Interviewer: The target is a DUF1795 domain-containing protein from Pseudonocardiaceae: MATTIPVPIEFSLPTGWQAAPPDEVGSPNVAFVALKPPAVNGFTSNITISGEVRPDVPLTDIADEALAKLQAEVAQMKVGKRSEHGTPENPGLTQAVRMLIVANGRQMDVAQLQVFLGMQDVRNPQQQAVLHLVLTADSDEFERVVSDFQQFIETVRPDTGAQNNNGGYR

The starting binder is a nanobody: EVQLVESGGGLVQPGGSLRLSCAASGYPVSRLITGWYRQAPGKGREFVAAILTSGKTFYADSVKGRFTISRDNSKNTVYLQMNSLRAEDTAVYYCAAAPATPDSDRYWGQGTQVTVSS

The two are predicted to dock like this:
């Protein structure tokens, strides 16, 4: 089954980031992956995008569920700052996670910044879509790439044809 | 500081039931996000179920309808009721928990063996 995002979106990758097929880079359950070479301590920084329809579920519950599921994949995990933002119609939640993962018998110290964005269909407000946008990087590289991710998040928006059509005369 | 002790594992026939317990100490279980995880030999660890501080529960698709996670605050314990057990449920089951506050550690129990064999 193809992995898709339930709402069409557009975005721009920051300089130095390259799209990669999710299946070819071991992330078949996400809709989009971008990488920033070179690897640091054997880990290549990446941005992933996935999405789901979650009617009437607050982002805090979705974020907590994500942490519970992630704990299966990591040796140790520490949750850092969580910030809620946005509007009631388009809520957002950002949380930081630091973790020890095991790959090929080696422990790697990586950090994530996880962003959850809610999008509500104005004609059917019970159909909330949630985007899950994640930066993952080696802990030594994380501070160097976090600003790239923040710029990327600012470019993410719904892809509606009406905005482009209206902009032609305005 | 948070310690978790699992119990209730054992040998059971297919179709049988077991109830696992995860007794917490050092922190009130009502303020923990607690989950159950399992690992079969030669396989990766997988998520089974979780209960949030709000009481909301989540399950892996493979166990929905058969397993129920619950919490007893007076005994500071989280349970996993496992019904309609199958051979593929054979694994070491671990509970794990963390406070719902930022910058908190995650804690694991030592595990309890569940074996489903005819």
């Amino acid at each position: 089954m193809a992995t898709t995002i339930p709402v069409p979106i557009e975005f721009s990758l920051p300089t130095g980031w390259q799209a990669a097929p999710p299946d070819e880079v071991g992330s078949p359950n996400v809709a989009f992956v971008a990488l920033k070479p070179p690897a640091v301590n054997g880990f290549t920084s990446n941005i992933t995008i996935s999405g789901e329809v979650r009617p009437d579920v607050p982002l805090t519950d979705i974020a907590d569920e994500a942490l519970a599921k992630l704990q299966a994949e990591v040796a140790q995990m520490k949750v850092g700052k969580r910030s809620e933002h946005g509007t009631p119609e388009n809520p957002g939640l950002t949380q930081a996670v630091r973790m020890l993962i095991v790959a090929n018998g080696r422990q790697m110290d990586v950090a994530q910044l996880q962003v959850f964005l809610g999008m509500q269909d104005v004609r059917n407000p019970q159909q909330q879509a949630v985007l899950h946008l994640v930066l993952t990087a080696d802990s030594d590289e994380f501070e160097r790439v976090v600003s790239d991710f923040q710029q990327f998040i600012e470019t993410v928006r719904p892809d509606t044809g009406a905005q482009n059509n209206n902009g032609g005369y305005r | 500081e948070v310690q978790l002790v699992e119990s209730g594992g054992g040998l059971v026939q297919p179709g049988g039931s077991l109830r696992l317990s995860c007794a917490a100490s050092g922190y009130p279980v009502s303020r923990l996000i607690t989950g159950w995880y399992r690992q079969a030999p030669g396989k990766g660890r997988e998520f089974v179920a979780a209960i949030l501080t709000s009481g909301k529960t989540f399950y892996a698709d493979s166990v929905k309808g058969r397993f129920t996670i619950s919490r007893d605050n007076s005994k500071n314990t989280v349970y996993l009721q496992m019904n309609s057990l199958r051979a593929e449920d054979t694994a070491v089951y671990y509970c794990a928990a963390a406070p719902a506050t930022p910058d908190s550690d995650r804690y694991w129990g030592q595990g309890t063996q569940v074996t489903v064999s005819s």

How does it sit?

Designer: Against a target helix and the strand that follows. The binder's I33 in CDR1 and L52, K56 and F58 in CDR2 cover the target's acidic D61, D64 and E65. Framework residues Y37, R45, F47 and W108 meet the helix between A68 and A72, and CDR3 follows the strand from M77 to V79. Numbering is sequential along each chain, not an antibody scheme. All structures and binding effects here are predicted from computer models, not measured.

Interviewer: Take A96F with R106K, both in CDR3. A96 grazes the target's Q71, and R106 rests on Q71 and M77. Would binding suffer?

Designer: Yes, it is predicted to suffer badly, and no reliable pose emerges. Phenylalanine may crowd Q71, or lysine may replace arginine poorly; the pair doesn't separate these.

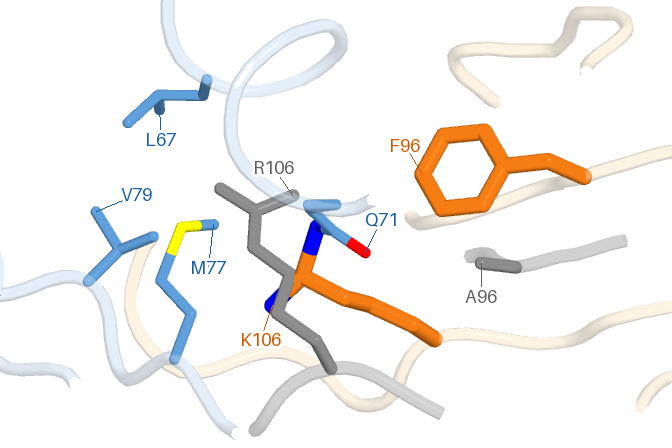
Binder swaps A96F and R106K near target L67, Q71, M77 and V79, with old side chains gray, new ones orange and target residues blue. In every panel, a dashed line is a polar contact in that particular model; only those that persist from model to model count as bonds in the text.

Interviewer: In CDR3, D103 makes a backbone-to-backbone hydrogen bond with the target's V79. Does D103V weaken or strengthen the grip?

Designer: It greatly weakens the predicted grip, leaving no trustworthy pose. That bond needs no particular side chain, so perhaps aspartate matters for the loop's shape or for its charge near the target's K78.

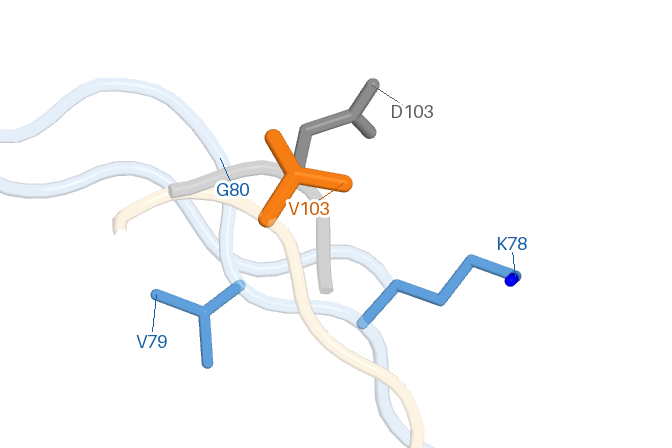
D103V beside target K78, V79 and G80.

Interviewer: What affinity change is expected for D103L, at that same contact with V79?

Designer: A large decrease, again without a settled pose. Leucine lacks valine's branching next to the backbone, so branching alone seems an unlikely explanation. Both remove the charge.

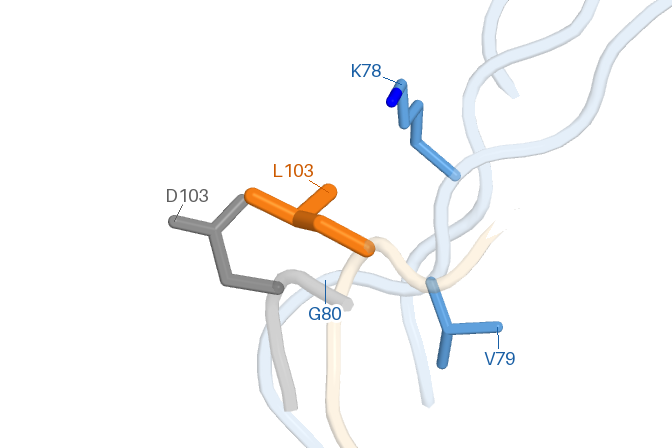
D103L beside target K78, V79 and G80.

Interviewer: Is D103F, putting a ring beside the target's V79, an upgrade or a downgrade?

Designer: A steep predicted downgrade, with no dependable pose. Hydrophobic side chains of different sizes all fall short, suggesting that this spot favors something polar.

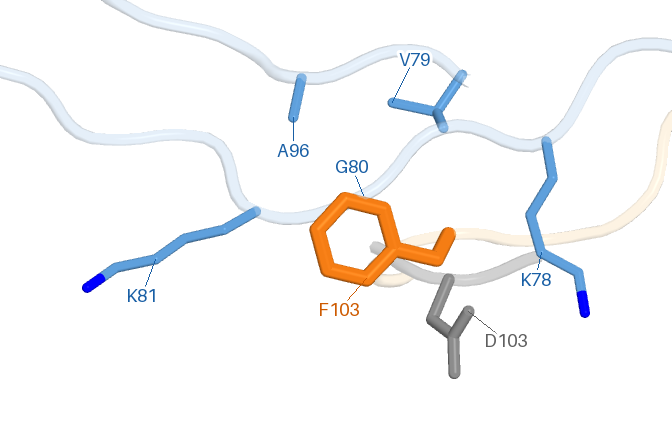
D103F laid onto the earlier design's pose, with the target's K78, V79, G80, K81 and A96.

Interviewer: K56 in CDR2 lies against the target's D61. How does K56R fare against the starting design?

Designer: Far better in the prediction, so it becomes the parent, the design that swaps now build on. R56 forms a salt bridge with D61 and packs on both D61 and V57. The binder's R45 also gains a hydrogen bond to the backbone of the target's Q71. Arginine's reach and broad charged tip probably suit this acidic patch.

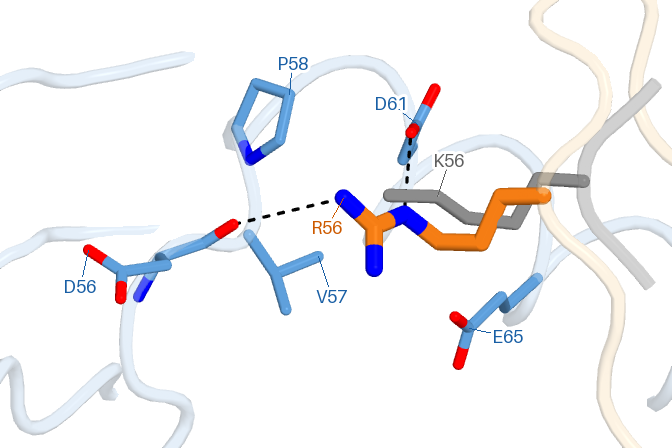
K56R near target D56, V57, P58, D61 and E65.

Interviewer: P99 in CDR3 has no lasting contact with the target. Would binding suffer with P99A?

Designer: No, it is predicted to hold about steady. Alanine makes no lasting contact either, and the loop apparently manages without proline's rigidity. The parent keeps P99.

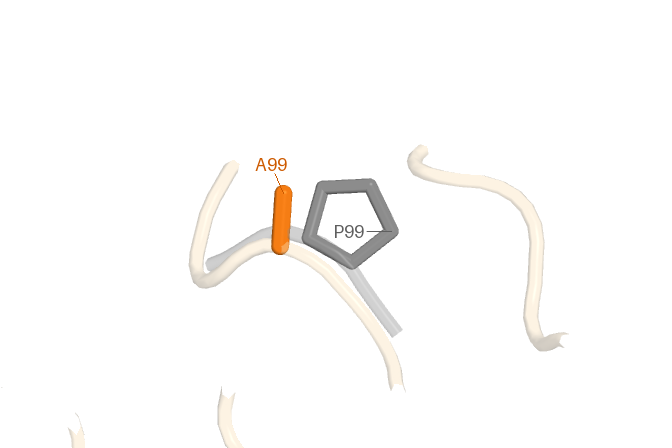
P99A, with no target residue near enough to draw.

Interviewer: In CDR2, L52 packs on the target's D61 and D64, while R56 touches V57 and pairs with D61. Does L52A with R56D weaken or strengthen the grip?

Designer: It weakens it sharply in the model. A52 reaches only D64, and the binder's D56 puts a negative charge beside D61. The binder's F58 trades A68 and K69 for D61, and its D103 picks up packing on K78. Repulsion and lost packing are both plausible causes.

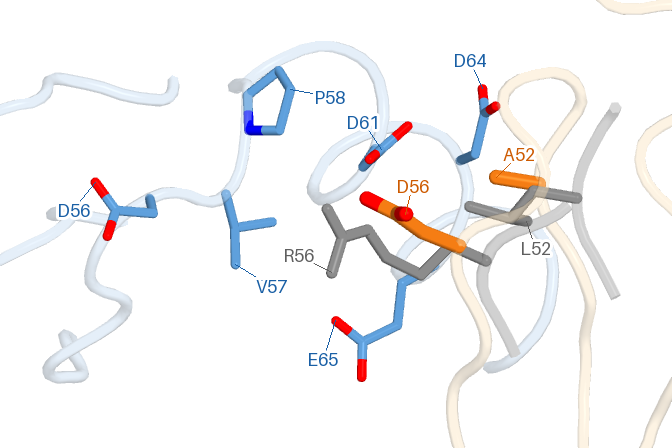
L52A and R56D near target D56, V57, P58, D61, D64 and E65.

Interviewer: Now L52F with F58Y, also in CDR2. L52 touches the target's D61 and D64, and in this parent F58 covers E65, A68 and K69. What affinity change is expected?

Designer: A large decrease, with no credible pose. Both swaps add bulk against the helix, which may leave too little room, but neither can be blamed individually.

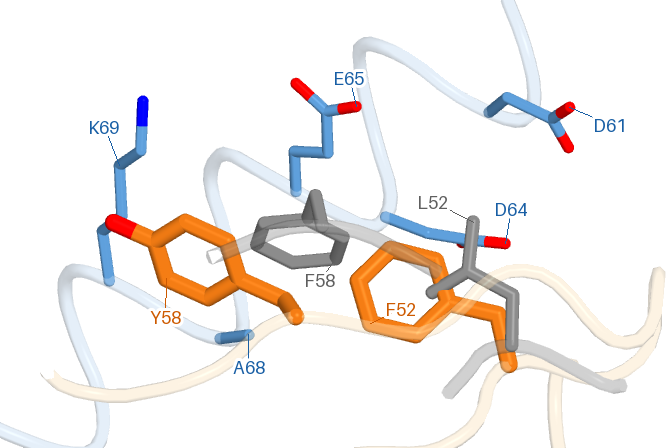
L52F and F58Y near target D61, D64, E65, A68 and K69.

Interviewer: On the parent carrying R56, D103 still bonds to the backbone of the target's V79. Is D103F an upgrade or a downgrade here?

Designer: A major predicted downgrade. This time there is a pose: F103 keeps the backbone bond and adds packing on G80. Those contacts don't explain the drop, though losing a negative charge near the target's K78 might.

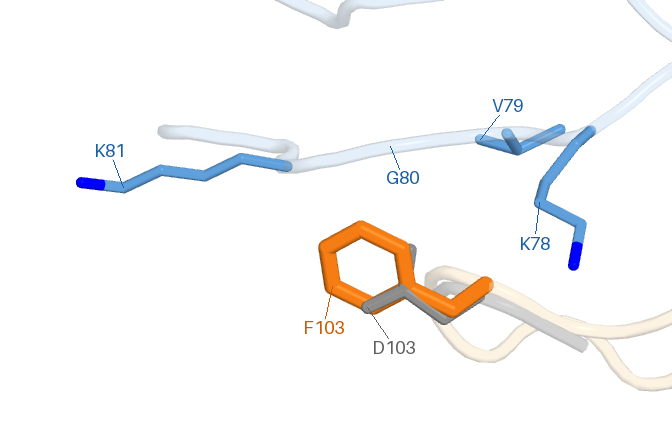
D103F beside target K78, V79, G80 and K81.

Interviewer: The parent's S54, in CDR2, hydrogen-bonds to the target's D61. How does S54E compare?

Designer: It is predicted to fare far worse, and its placement is uncertain. Serine's small hydroxyl can donate a hydrogen bond to aspartate, whereas glutamate would bring extra length and a repelling charge.

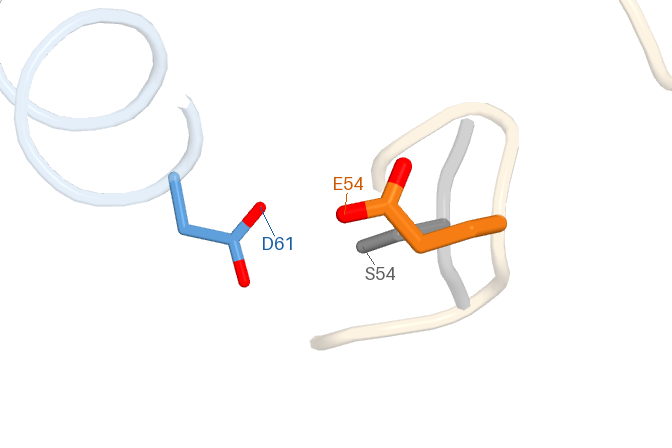
S54E beside target D61.

Interviewer: Consider F58Y alone, where the CDR2 ring lies on the target's E65, A68 and K69. Would binding suffer?

Designer: Yes, it is predicted to suffer, though less drastically than when paired with L52F. Y58 retains E65 but loses A68 and K69. The added hydroxyl may push the ring out of its seat on the helix.

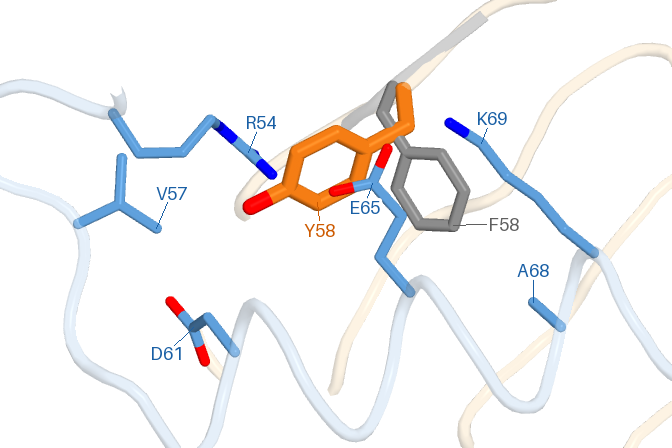
F58Y near target R54, V57, D61, E65, A68 and K69.

Interviewer: Does R56E, replacing the CDR2 arginine that meets the target's V57 and D61, weaken or strengthen the grip?

Designer: The computed grip is much weaker, and no convincing pose remains. Reversing the charge presumably turns attraction to D61 into repulsion, consistent with the earlier design containing R56D.

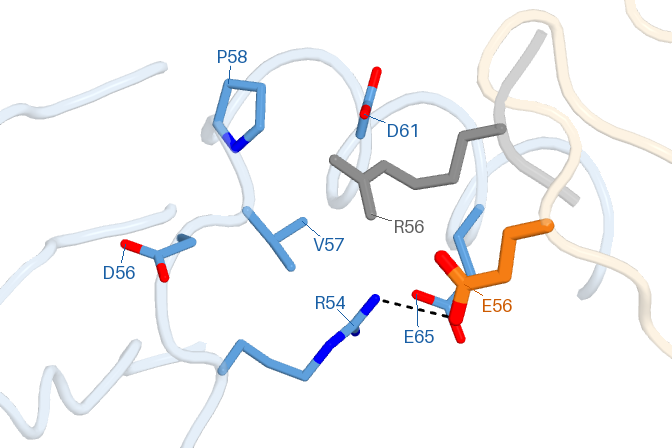
R56E near target R54, D56, V57, P58, D61 and E65.

Interviewer: Take R56K with R106Q. R56 packs on the target's V57 and pairs with D61; R106 hydrogen-bonds to Q71 and packs on Q71 and M77. What affinity change is expected?

Designer: A large decrease. K56 keeps the salt bridge but loses the packing, while Q106 keeps the packing but loses the hydrogen bond. Lysine already trailed arginine at 56, so that reversal could explain much of this, and glutamine's share is unclear.

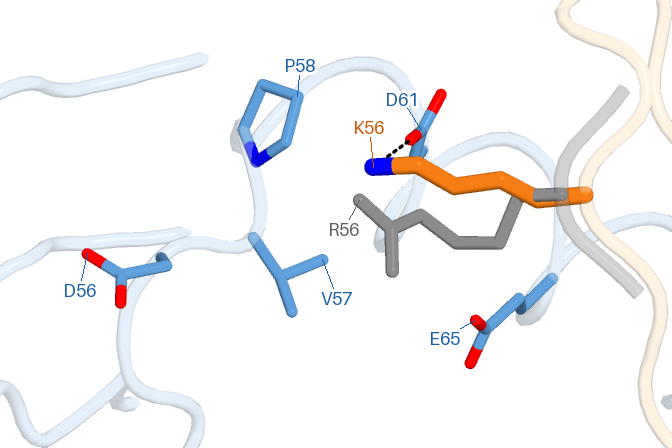
R56K near target D56, V57, P58, D61 and E65.

Interviewer: L52 in CDR2 rests on the target's D61 and D64. Is L52R an upgrade or a downgrade?

Designer: A severe predicted downgrade, without a reliable pose, despite the acidic neighbors. Leucine may fill a snug space where shape outweighs charge. The alanine and phenylalanine designs fit that idea, although each carried another swap.

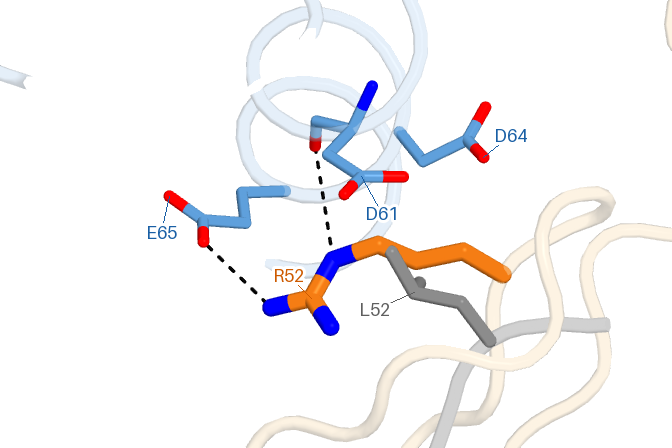
L52R near target D61, D64 and E65.

Interviewer: In CDR3, A98 has no regular target contact, while R106 hydrogen-bonds to the target's Q71 and lies on Q71 and M77. How does A98V with R106N fare?

Designer: Better, by prediction, and it becomes the parent. V98 packs on M77. N106 preserves arginine's contacts and hydrogen-bonds to M77's backbone, including backbone to backbone. Elsewhere, the binder's I33 reaches L67, Y37 hydrogen-bonds to Q71 and L52 touches E65, while F47 leaves A68 and K69. Valine's hydrophobic contact and asparagine's short polar side chain may draw the loop against the strand, but the credit belongs to the pair.

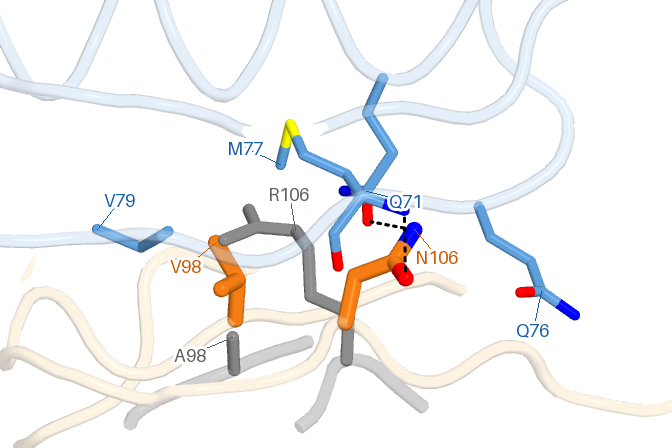
A98V and R106N near target Q71, Q76, M77 and V79.

Interviewer: Also in CDR3, T101 just brushes the target's V79, and P102 packs on K81. Would binding suffer with T101I and P102Q?

Designer: No, predicted binding stays about level, and the parent is retained. I101 still only brushes V79, Q102 touches G80 as well as K81, and the binder's Y37 gains packing on A68. These peripheral loop positions seem tolerant, and the added contacts bring no clear benefit.

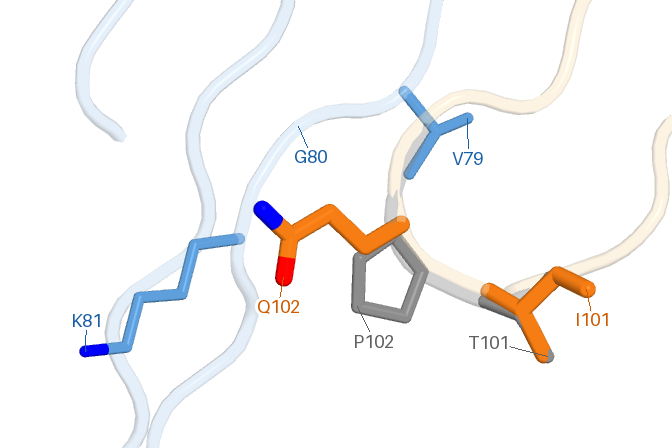
T101I and P102Q near target V79, G80 and K81.

Interviewer: Which design comes out best overall?

Designer: The one carrying K56R, A98V and R106N, which has a confidently modelled interface and is predicted to bind far better than the start: EVQLVESGGGLVQPGGSLRLSCAASGYPVSRLITGWYRQAPGKGREFVAAILTSGRTFYADSVKGRFTISRDNSKNTVYLQMNSLRAEDTAVYYCAAVPATPDSDNYWGQGTQVTVSS

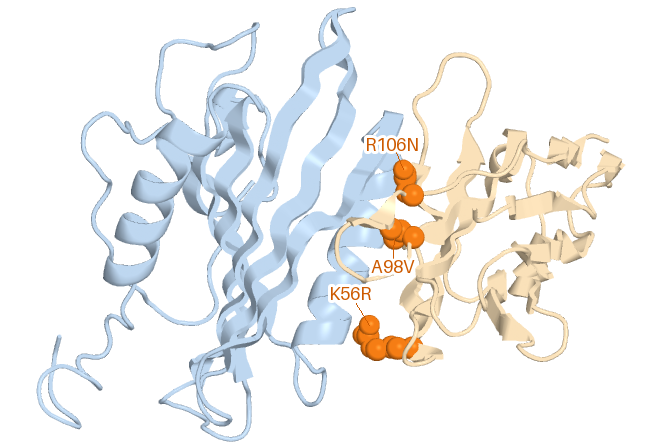
The final complex, with the target pale blue, the binder pale orange and side chains that differ from the start as orange spheres.

Interviewer: What does this target want from a binder?

Designer: At the acidic end of the helix, the predictions favor arginine at binder position 56, packing on the target's V57 and D61, although its salt bridge is absent from the final model. They also favor a small hydrogen-bond donor at 54, leucine at 52 and phenylalanine at 58. The binder's I33, Y37, A96 and W108 cover more of the helix, though none was swapped alone.

Along the strand, they favor a CDR3 that bonds to the target's backbone, with the binder's D103 and S104 meeting V79 and N106 meeting M77. The binder's V98 supplies hydrophobic packing on M77, and its D103 and D105 form salt bridges with K78 in the final model. Positions 99, 101 and 102 appear more forgiving.

The predictions argue against negative charge at 54 or 56, arginine at 52, tyrosine at 58 and hydrophobic replacements for D103, even one that preserves the backbone bond.